The surface this antibody covered was a patch of helices and neighboring loops on a heavy-metal-associated domain-containing protein from Chitinophagaceae. Everything I'll describe, both structures and binding outcomes, was predicted from modeled complexes rather than measured.

Here is the target: MKQYTFIINGMGGDHCVNVIKTILSKQQGVTIHEVEQGKATISIDESLNSNENVIAAIEKMGYKVVR

And here is the starting Fv: VH: QVQLPESGPRLVKPSETLSLTCSVSGEVSISDIAGWTWIRQHPGKGLEWIGNINRSGTTYYSPSLKTRLTISIDTSKNQFYLRLNSATAADTAVYYCARGPLDFGPEDPKYFGMAVWGQGTTVTVSS VL: DIVMTQSPLSLPVTPGEPASISCRSSQSYDDPNEIIYLDWYLQKPGQSPQLLIYLLSFRDSGVPDRFSGSGSGTYFTLKISRVEAEDVGVYYCMQGLDRIITFGQGTKVEIK

Co-folded model of the target and the binder:
């Protein structure tokens, strides 16, 4: 498991926090530690998923992950 | 607190245009990341979605109303509008405006749920 | 177009007891990676509708935890674990797939 903190643009409040949680909960091998406005902290089992794949899922819903 | 009062003529003659205004007030701007939505409720019936608009003027309309329907927005006045042409008695309803949802394009974050509604205004289409 | 069918259409309840309302869609939400855009609204007598649940299972701010939403495929449920007198009104499910919004026909909840 490797931990990542994503800075996420486009999150407008508590509603967007719940959208991000939903996206992340559907990702195999992802453990959610914290999601708040503008930021998500997760762990990824890199045998099951990748940070690039998780970022793509977030950006598909109109948010932008800062690199 | 956000408020969404609906306003406009309460009596409309058949074949004329039904026109309503939703005024957005409180701590938010109509330019915020949200959709702006019209819903109606016929007497004794359930809710029917009419359409919505984003801050850029992009719209989605109910297929059943699309040919008669125009939704527009004026960000400088914090208002959005409903025009329904060729009104008939079947358009008699309570009309609500609401904040949300937003799913208009790849550059806009998707927004779900309609947490803020206007109080509703009754429009009667009658001779 | 997607049709949302609610059951029951009328639901008499006793305060303190559980209640359940179902909503069935004419199209399936069977992709486990797709977000299910399904909401529940309550319209209390003489009031505008209010949001209870969005995105299948999230309570809106201020909504009591006795309300919960769940479901998959074509079948979705709103549950009230212990009905209160203030819970009377008409409940609507709503879906937003493909930028088209459709409401169920409503379930009227009344105290016996």

Binder residues carry HC or LC, for heavy or light chain, and are numbered sequentially along each chain. Unlabeled residues belong to the target.

## Step 1

My read on HC Asp108→Trp, LC Tyr54→Phe and LC Phe58→Ile was a probable loss in predicted affinity. Neither this variant nor the start settled into a reliable pose, so contacts couldn't explain it. The start remained the working design.

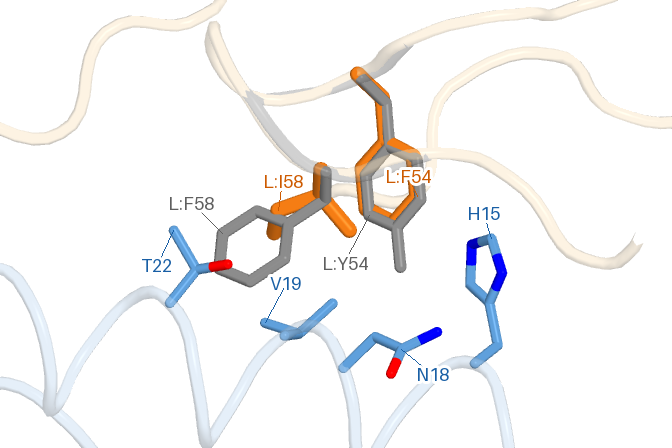
LC Tyr54→Phe and LC Phe58→Ile near His15, Asn18, Val19 and Thr22, the old binder overlaid on the new pose, with old side chains gray, new ones orange and target residues blue. Each close-up shows one of several predicted models, with close polar atoms joined by dashes; the text follows the consensus of the predictions, so the two can differ.

## Step 2

For LC Arg99→Asp, the model gave improved binding. This charge reversal in CDR-L3 was carried forward. The aspartate made no consistent contact with the target, so any benefit was presumably indirect.

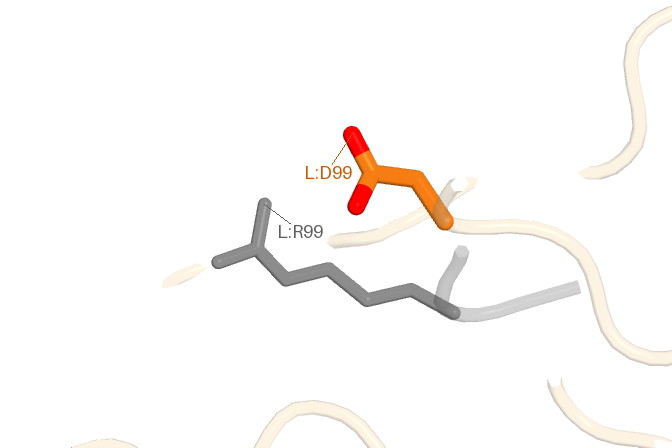
LC Arg99→Asp, with no target residue near enough to draw.

## Step 3

HC Phe104→Ser was predicted to stabilize the complex, and was kept. In CDR-H3, the phenylalanine had only grazed Gly10, Gly12 and Cys16, and serine just brushed Gly12. Next door, though, HC Asp103 gained a hydrogen bond to the Gly12 backbone and packed against His15. Removing the ring probably let that aspartate settle in.

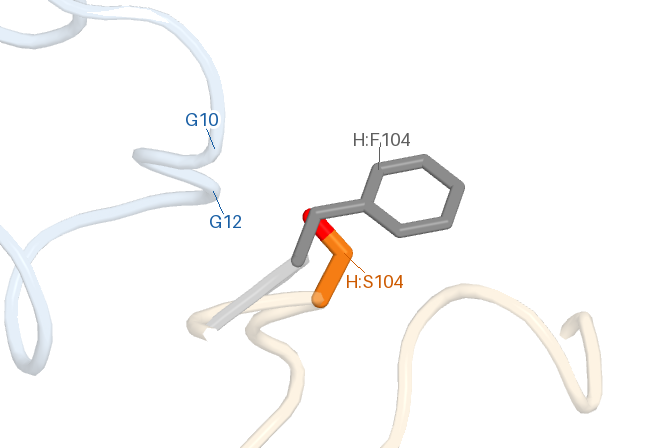
HC Phe104→Ser beside Gly10 and Gly12.

## Step 4

I'd call HC Asp103→Asn a loser for predicted binding, and it was dropped. Aspartate had hydrogen-bonded to the backbone of Gly12, His15 and Cys16, where a loop runs into a helix. Asparagine held only Gly12, through packing and a backbone-to-backbone bond. A helix's first turn exposes NH groups, which likely suited a carboxylate better than a neutral amide.

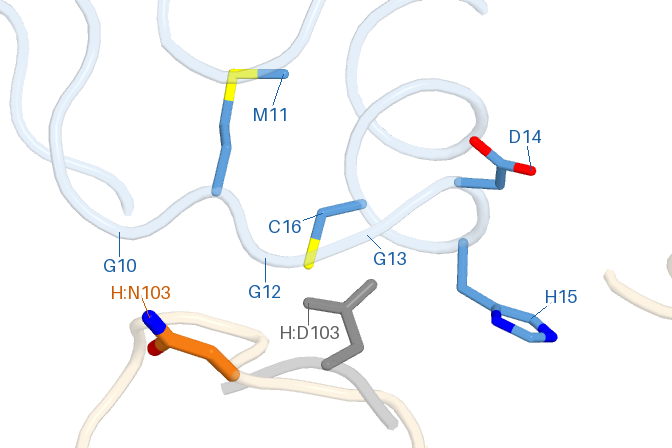
HC Asp103→Asn beside the stretch from Gly10 to Cys16.

## Step 5

With HC Gly105→Tyr, modeled binding diminished, so glycine stayed. Both residues touched the target only lightly, but with tyrosine present, HC Asp103 lost its Gly12 bond and its packing on Cys16. The loop may have needed glycine's small size or flexibility.

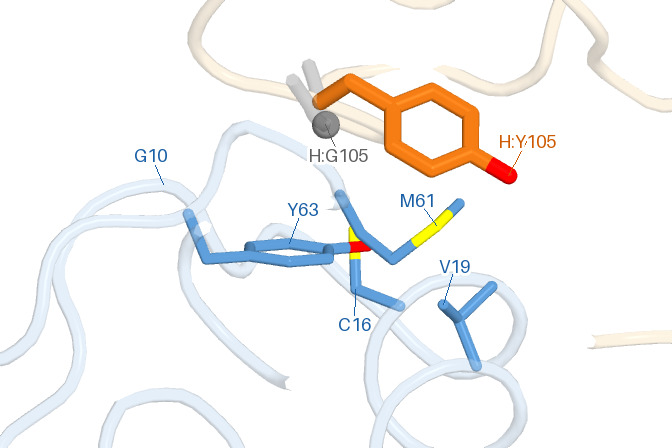
HC Gly105→Tyr with Gly10, Cys16, Val19, Met61 and Tyr63.

## Step 6

For HC Gly105→Val, LC Pro32→Asn and LC Glu34→Phe, the predicted direction was sharply downward, and all were discarded. In CDR-L1, LC Glu34's backbone bond to Lys26 vanished, as did LC Pro32's faint contact there. HC Asp103 also lost hold of His15. That echoed the previous disturbance, though I couldn't blame valine alone.

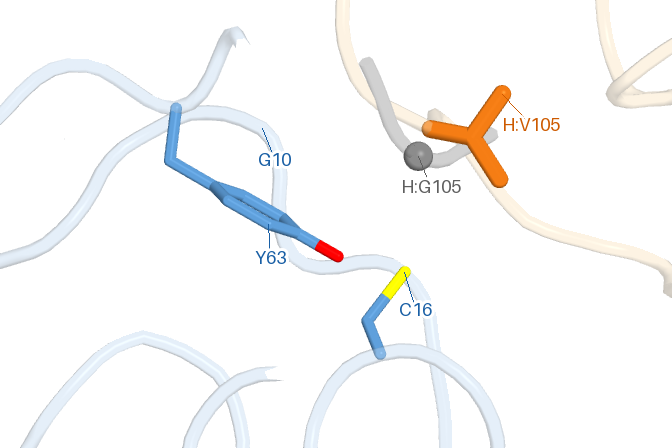
HC Gly105→Val with Gly10, Cys16 and Tyr63.

## Step 7

I read HC Pro106→Gln as a loss in computed affinity, so proline stayed. Glutamine preserved the packing on Gly62 and Tyr63 and even added a hydrogen bond to the Met61 backbone. But HC Asp103 let go of Gly12, suggesting that proline's rigidity mattered more than the extra bond.

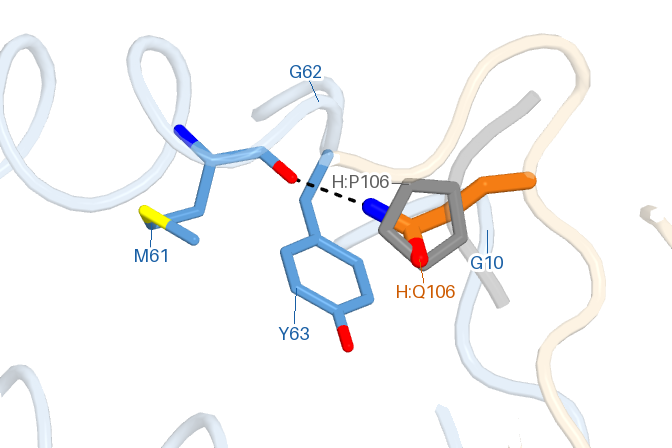
HC Pro106→Gln with Gly10, Met61, Gly62 and Tyr63.

## Step 8

The model's answer for HC Asp103→Asn, LC Asp31→Gly and LC Asn33→Asp was impaired binding, and none was kept. Asparagine again gave up His15 and Cys16, bonding only backbone to backbone with Gly12 and Gly13. The LC mutations altered just glancing contacts around Lys26, Gln27 and Lys60.

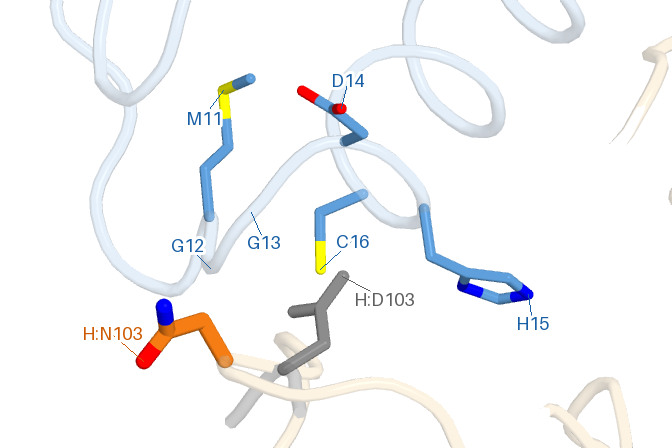
HC Asp103→Asn beside the stretch from Met11 to Cys16.

## Step 9

HC Asp103→Glu stabilized the modeled complex and entered the working design. Glutamate kept the backbone bonds to His15 and Cys16 and exchanged the one to Gly12 for one to Asp14. The longer side chain plausibly carried the same charge to a better position against the helix end.

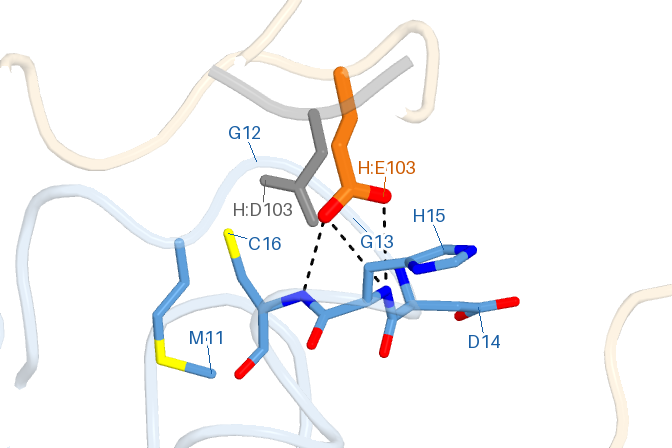
HC Asp103→Glu beside the stretch from Met11 to Cys16.

## Step 10

I'd call HC Glu103→Asp, HC Pro106→Val and LC Phe58→Tyr a heavy loser in the predictions, and they were dropped. Aspartate made none of glutamate's hydrogen bonds, and valine kept Tyr63 but lost Gly62. LC Tyr58 packed on Asn18 as phenylalanine had. Since aspartate had bonded well earlier, I suspected the missing proline.

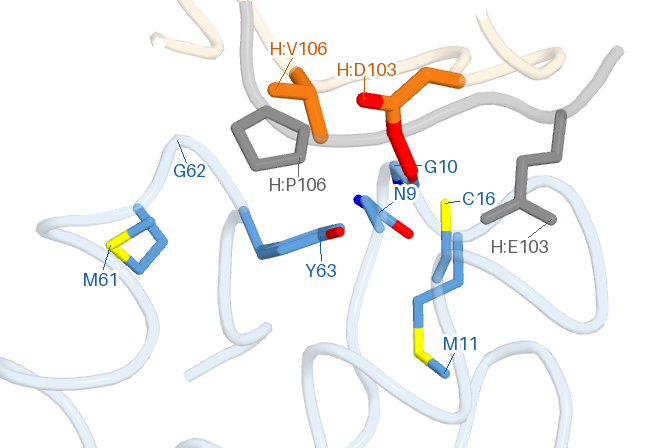
HC Glu103→Asp and HC Pro106→Val near Met11, Cys16, Gly62 and Tyr63, the old binder overlaid on the new pose.

## Step 11

With HC Lys110→Tyr, LC Tyr37→Ile and LC Phe58→Tyr, predicted binding was enhanced, and all three were carried forward. HC Tyr110 packed against Met61, a good partner for an aromatic ring, where lysine had made no lasting contact. LC Ile37 gave up a faint touch there, while LC Tyr58, in CDR-L2, reached Lys21 as well as Asn18.

Elsewhere, HC Tyr111 gained packing on His15 and Val19, and the LC Asp31 backbone bonded to Lys26, although LC Leu55 left Asn18. No single mutation could claim the credit.

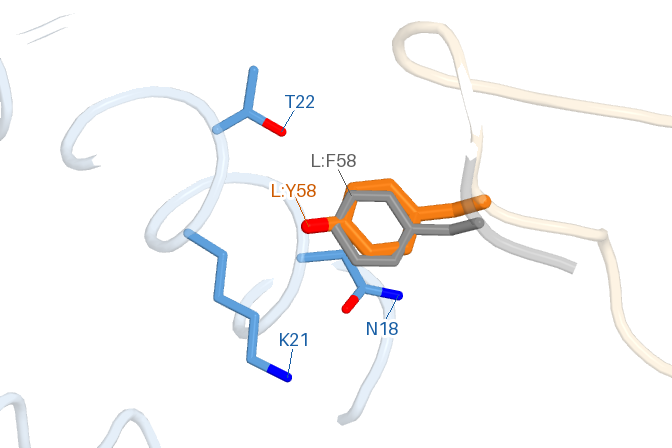
LC Phe58→Tyr with Asn18, Lys21 and Thr22.

## Step 12

For HC Pro106→Ser, LC Tyr54→Ser and LC Leu55→Asn, modeled binding went steeply downward, so the working design stood. No dependable pose survived. The framework residue LC Tyr54 had packed on His15 and Asn18 and hydrogen-bonded to Asn18, LC Leu55 had covered Val19 and Thr22, and the proline had rested on Gly62 and Tyr63. Small polar replacements probably removed too much packing at once.

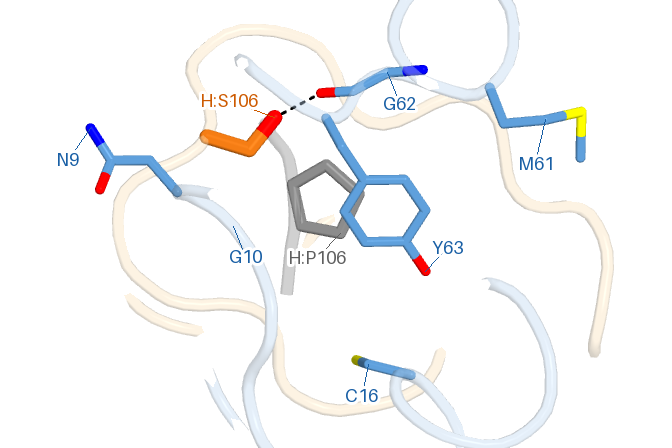
HC Pro106→Ser with Asn9, Gly10, Cys16, Met61, Gly62 and Tyr63.

## Step 13

My read on HC Glu103→Asp, HC Pro106→Ala and LC Ile35→Glu was a large loss in expected affinity, and they were rejected. Aspartate bonded to Tyr63 instead of the helix end, alanine barely reached the target, and HC Ser104 lost its backbone bond to Gly12. LC Ile35 had packed on Thr22, Ile23 and Met61. Glutamate lost Thr22 and put a charge against the other two, likely a poor match for nonpolar side chains.

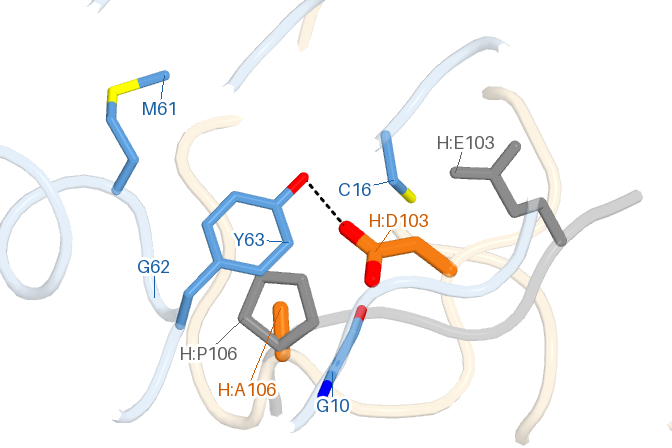
HC Glu103→Asp and HC Pro106→Ala near Gly10, Cys16, Met61, Gly62 and Tyr63, the old binder overlaid on the new pose.

## Step 14

For HC Gly113→Thr, LC Tyr29→Trp and LC Ile35→Ser, the model returned impaired binding, so none stayed. LC Trp29 gained packing and a backbone bond at Lys26, and LC Leu55 regained Asn18. However, serine lost all of isoleucine's packing, and both HC Thr113 and HC Tyr111 came away from His15. Those losses apparently outweighed the gains.

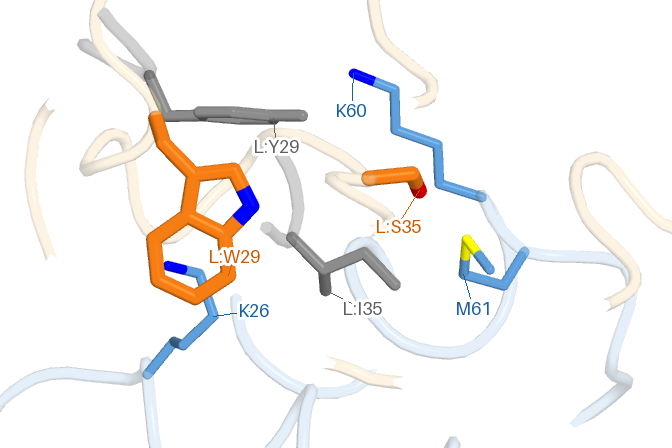
LC Ile35→Ser and LC Tyr29→Trp near Lys26, Lys60 and Met61, the old binder overlaid on the new pose.

## Step 15

LC Leu55→Trp was predicted to destabilize the complex severely, and leucine was retained. It had lain against Val19 and Thr22, whereas tryptophan left no trustworthy pose. The indole was probably too bulky for that helix face.

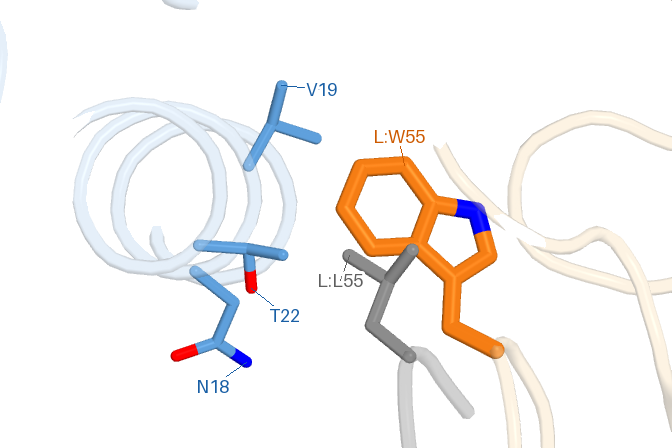
LC Leu55→Trp with Asn18, Val19 and Thr22.

## Step 16

I'd call HC Pro101→Lys a major loser for computed binding, and it was dropped. Both residues packed on His15, so contacts didn't explain it. Perhaps CDR-H3 lost its shape, or the positive charge interfered with the nearby carboxylate.

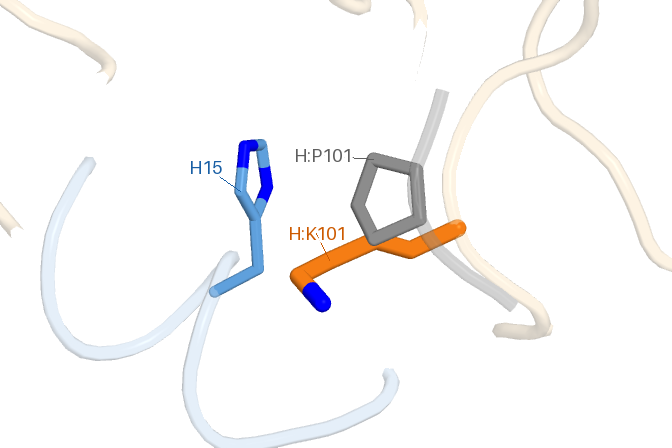
HC Pro101→Lys beside His15.

## Step 17

With HC Glu103→Asp, HC Gly113→Ala and LC Gly96→Gln, modeled binding was enhanced, and all were kept. Aspartate bonded to the backbone of Gly12, Gly13, His15 and Cys16, and this time HC Pro106 was intact. Alanine skimmed His15 as glycine had, and glutamine made no stable contact.

The Lys26 bond shifted from the backbones of LC Asp31 and LC Glu34 to that of LC Pro32, and HC Ser104 lost its Gly12 bond. Because glutamate had won the direct comparison, I couldn't credit aspartate alone.

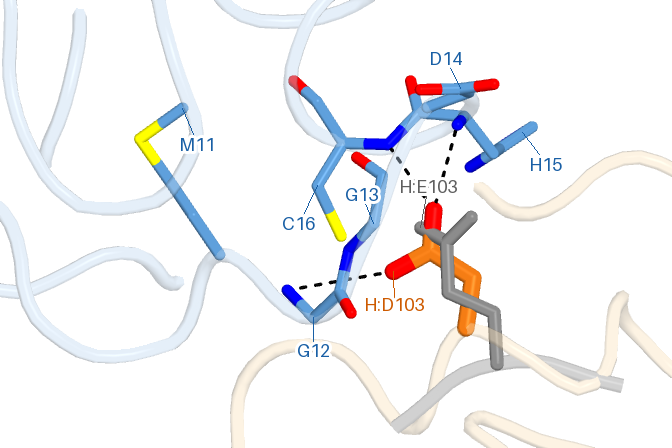
HC Glu103→Asp beside the stretch from Met11 to Cys16.

## What the target wanted

That last design was the best overall, with a confidently modeled interface and far better predicted binding than the start: VH: QVQLPESGPRLVKPSETLSLTCSVSGEVSISDIAGWTWIRQHPGKGLEWIGNINRSGTTYYSPSLKTRLTISIDTSKNQFYLRLNSATAADTAVYYCARGPLDSGPEDPYYFAMAVWGQGTTVTVSS VL: DIVMTQSPLSLPVTPGEPASISCRSSQSYDDPNEIIILDWYLQKPGQSPQLLIYLLSYRDSGVPDRFSGSGSGTYFTLKISRVEAEDVGVYYCMQQLDDIITFGQGTKVEIK

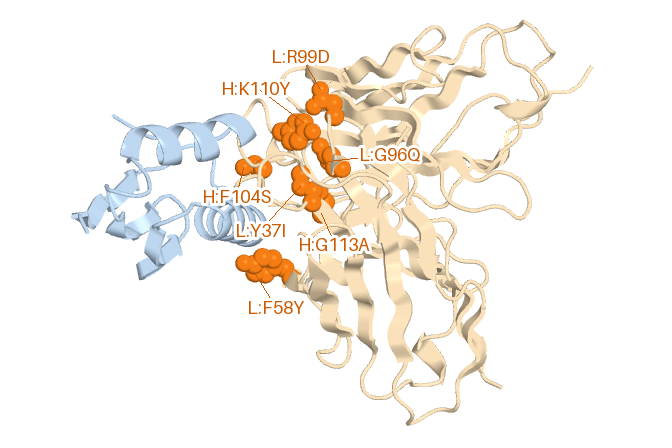
The final complex, target pale blue and binder pale orange, with side chains that differ from the start as orange spheres.

Above all, the predictions favored a carboxylate, aspartate or glutamate, at HC 103, facing the backbone from Gly12 to Cys16. Around it, they favored a small HC Ser104, a flexible HC Gly105, HC Pro101 against His15, and HC Pro106 against Gly10, Gly62 and Tyr63.

The rest of the modeled interface was mostly packing. Medium-sized aliphatic residues fitted at LC Leu55, on Val19, and LC Ile35, on Thr22, Ile23 and Met61. Tyrosines covered the remainder: LC Tyr54 and LC Tyr58 at Asn18, HC Tyr110 at Met61 and HC Tyr111 at Val19. The CDR-L1 backbone held Lys26, and LC Asp99 helped without steady contact.

The predictions argued against neutralizing HC 103, replacing either CDR-H3 proline at the interface, or adding bulk at HC 104, HC 105 or LC 55. Polar residues at LC 35 and LC 55 also fared badly, though only combinations tested them. Here, a new contact did not pay when it came with a loosened hold on the helix end.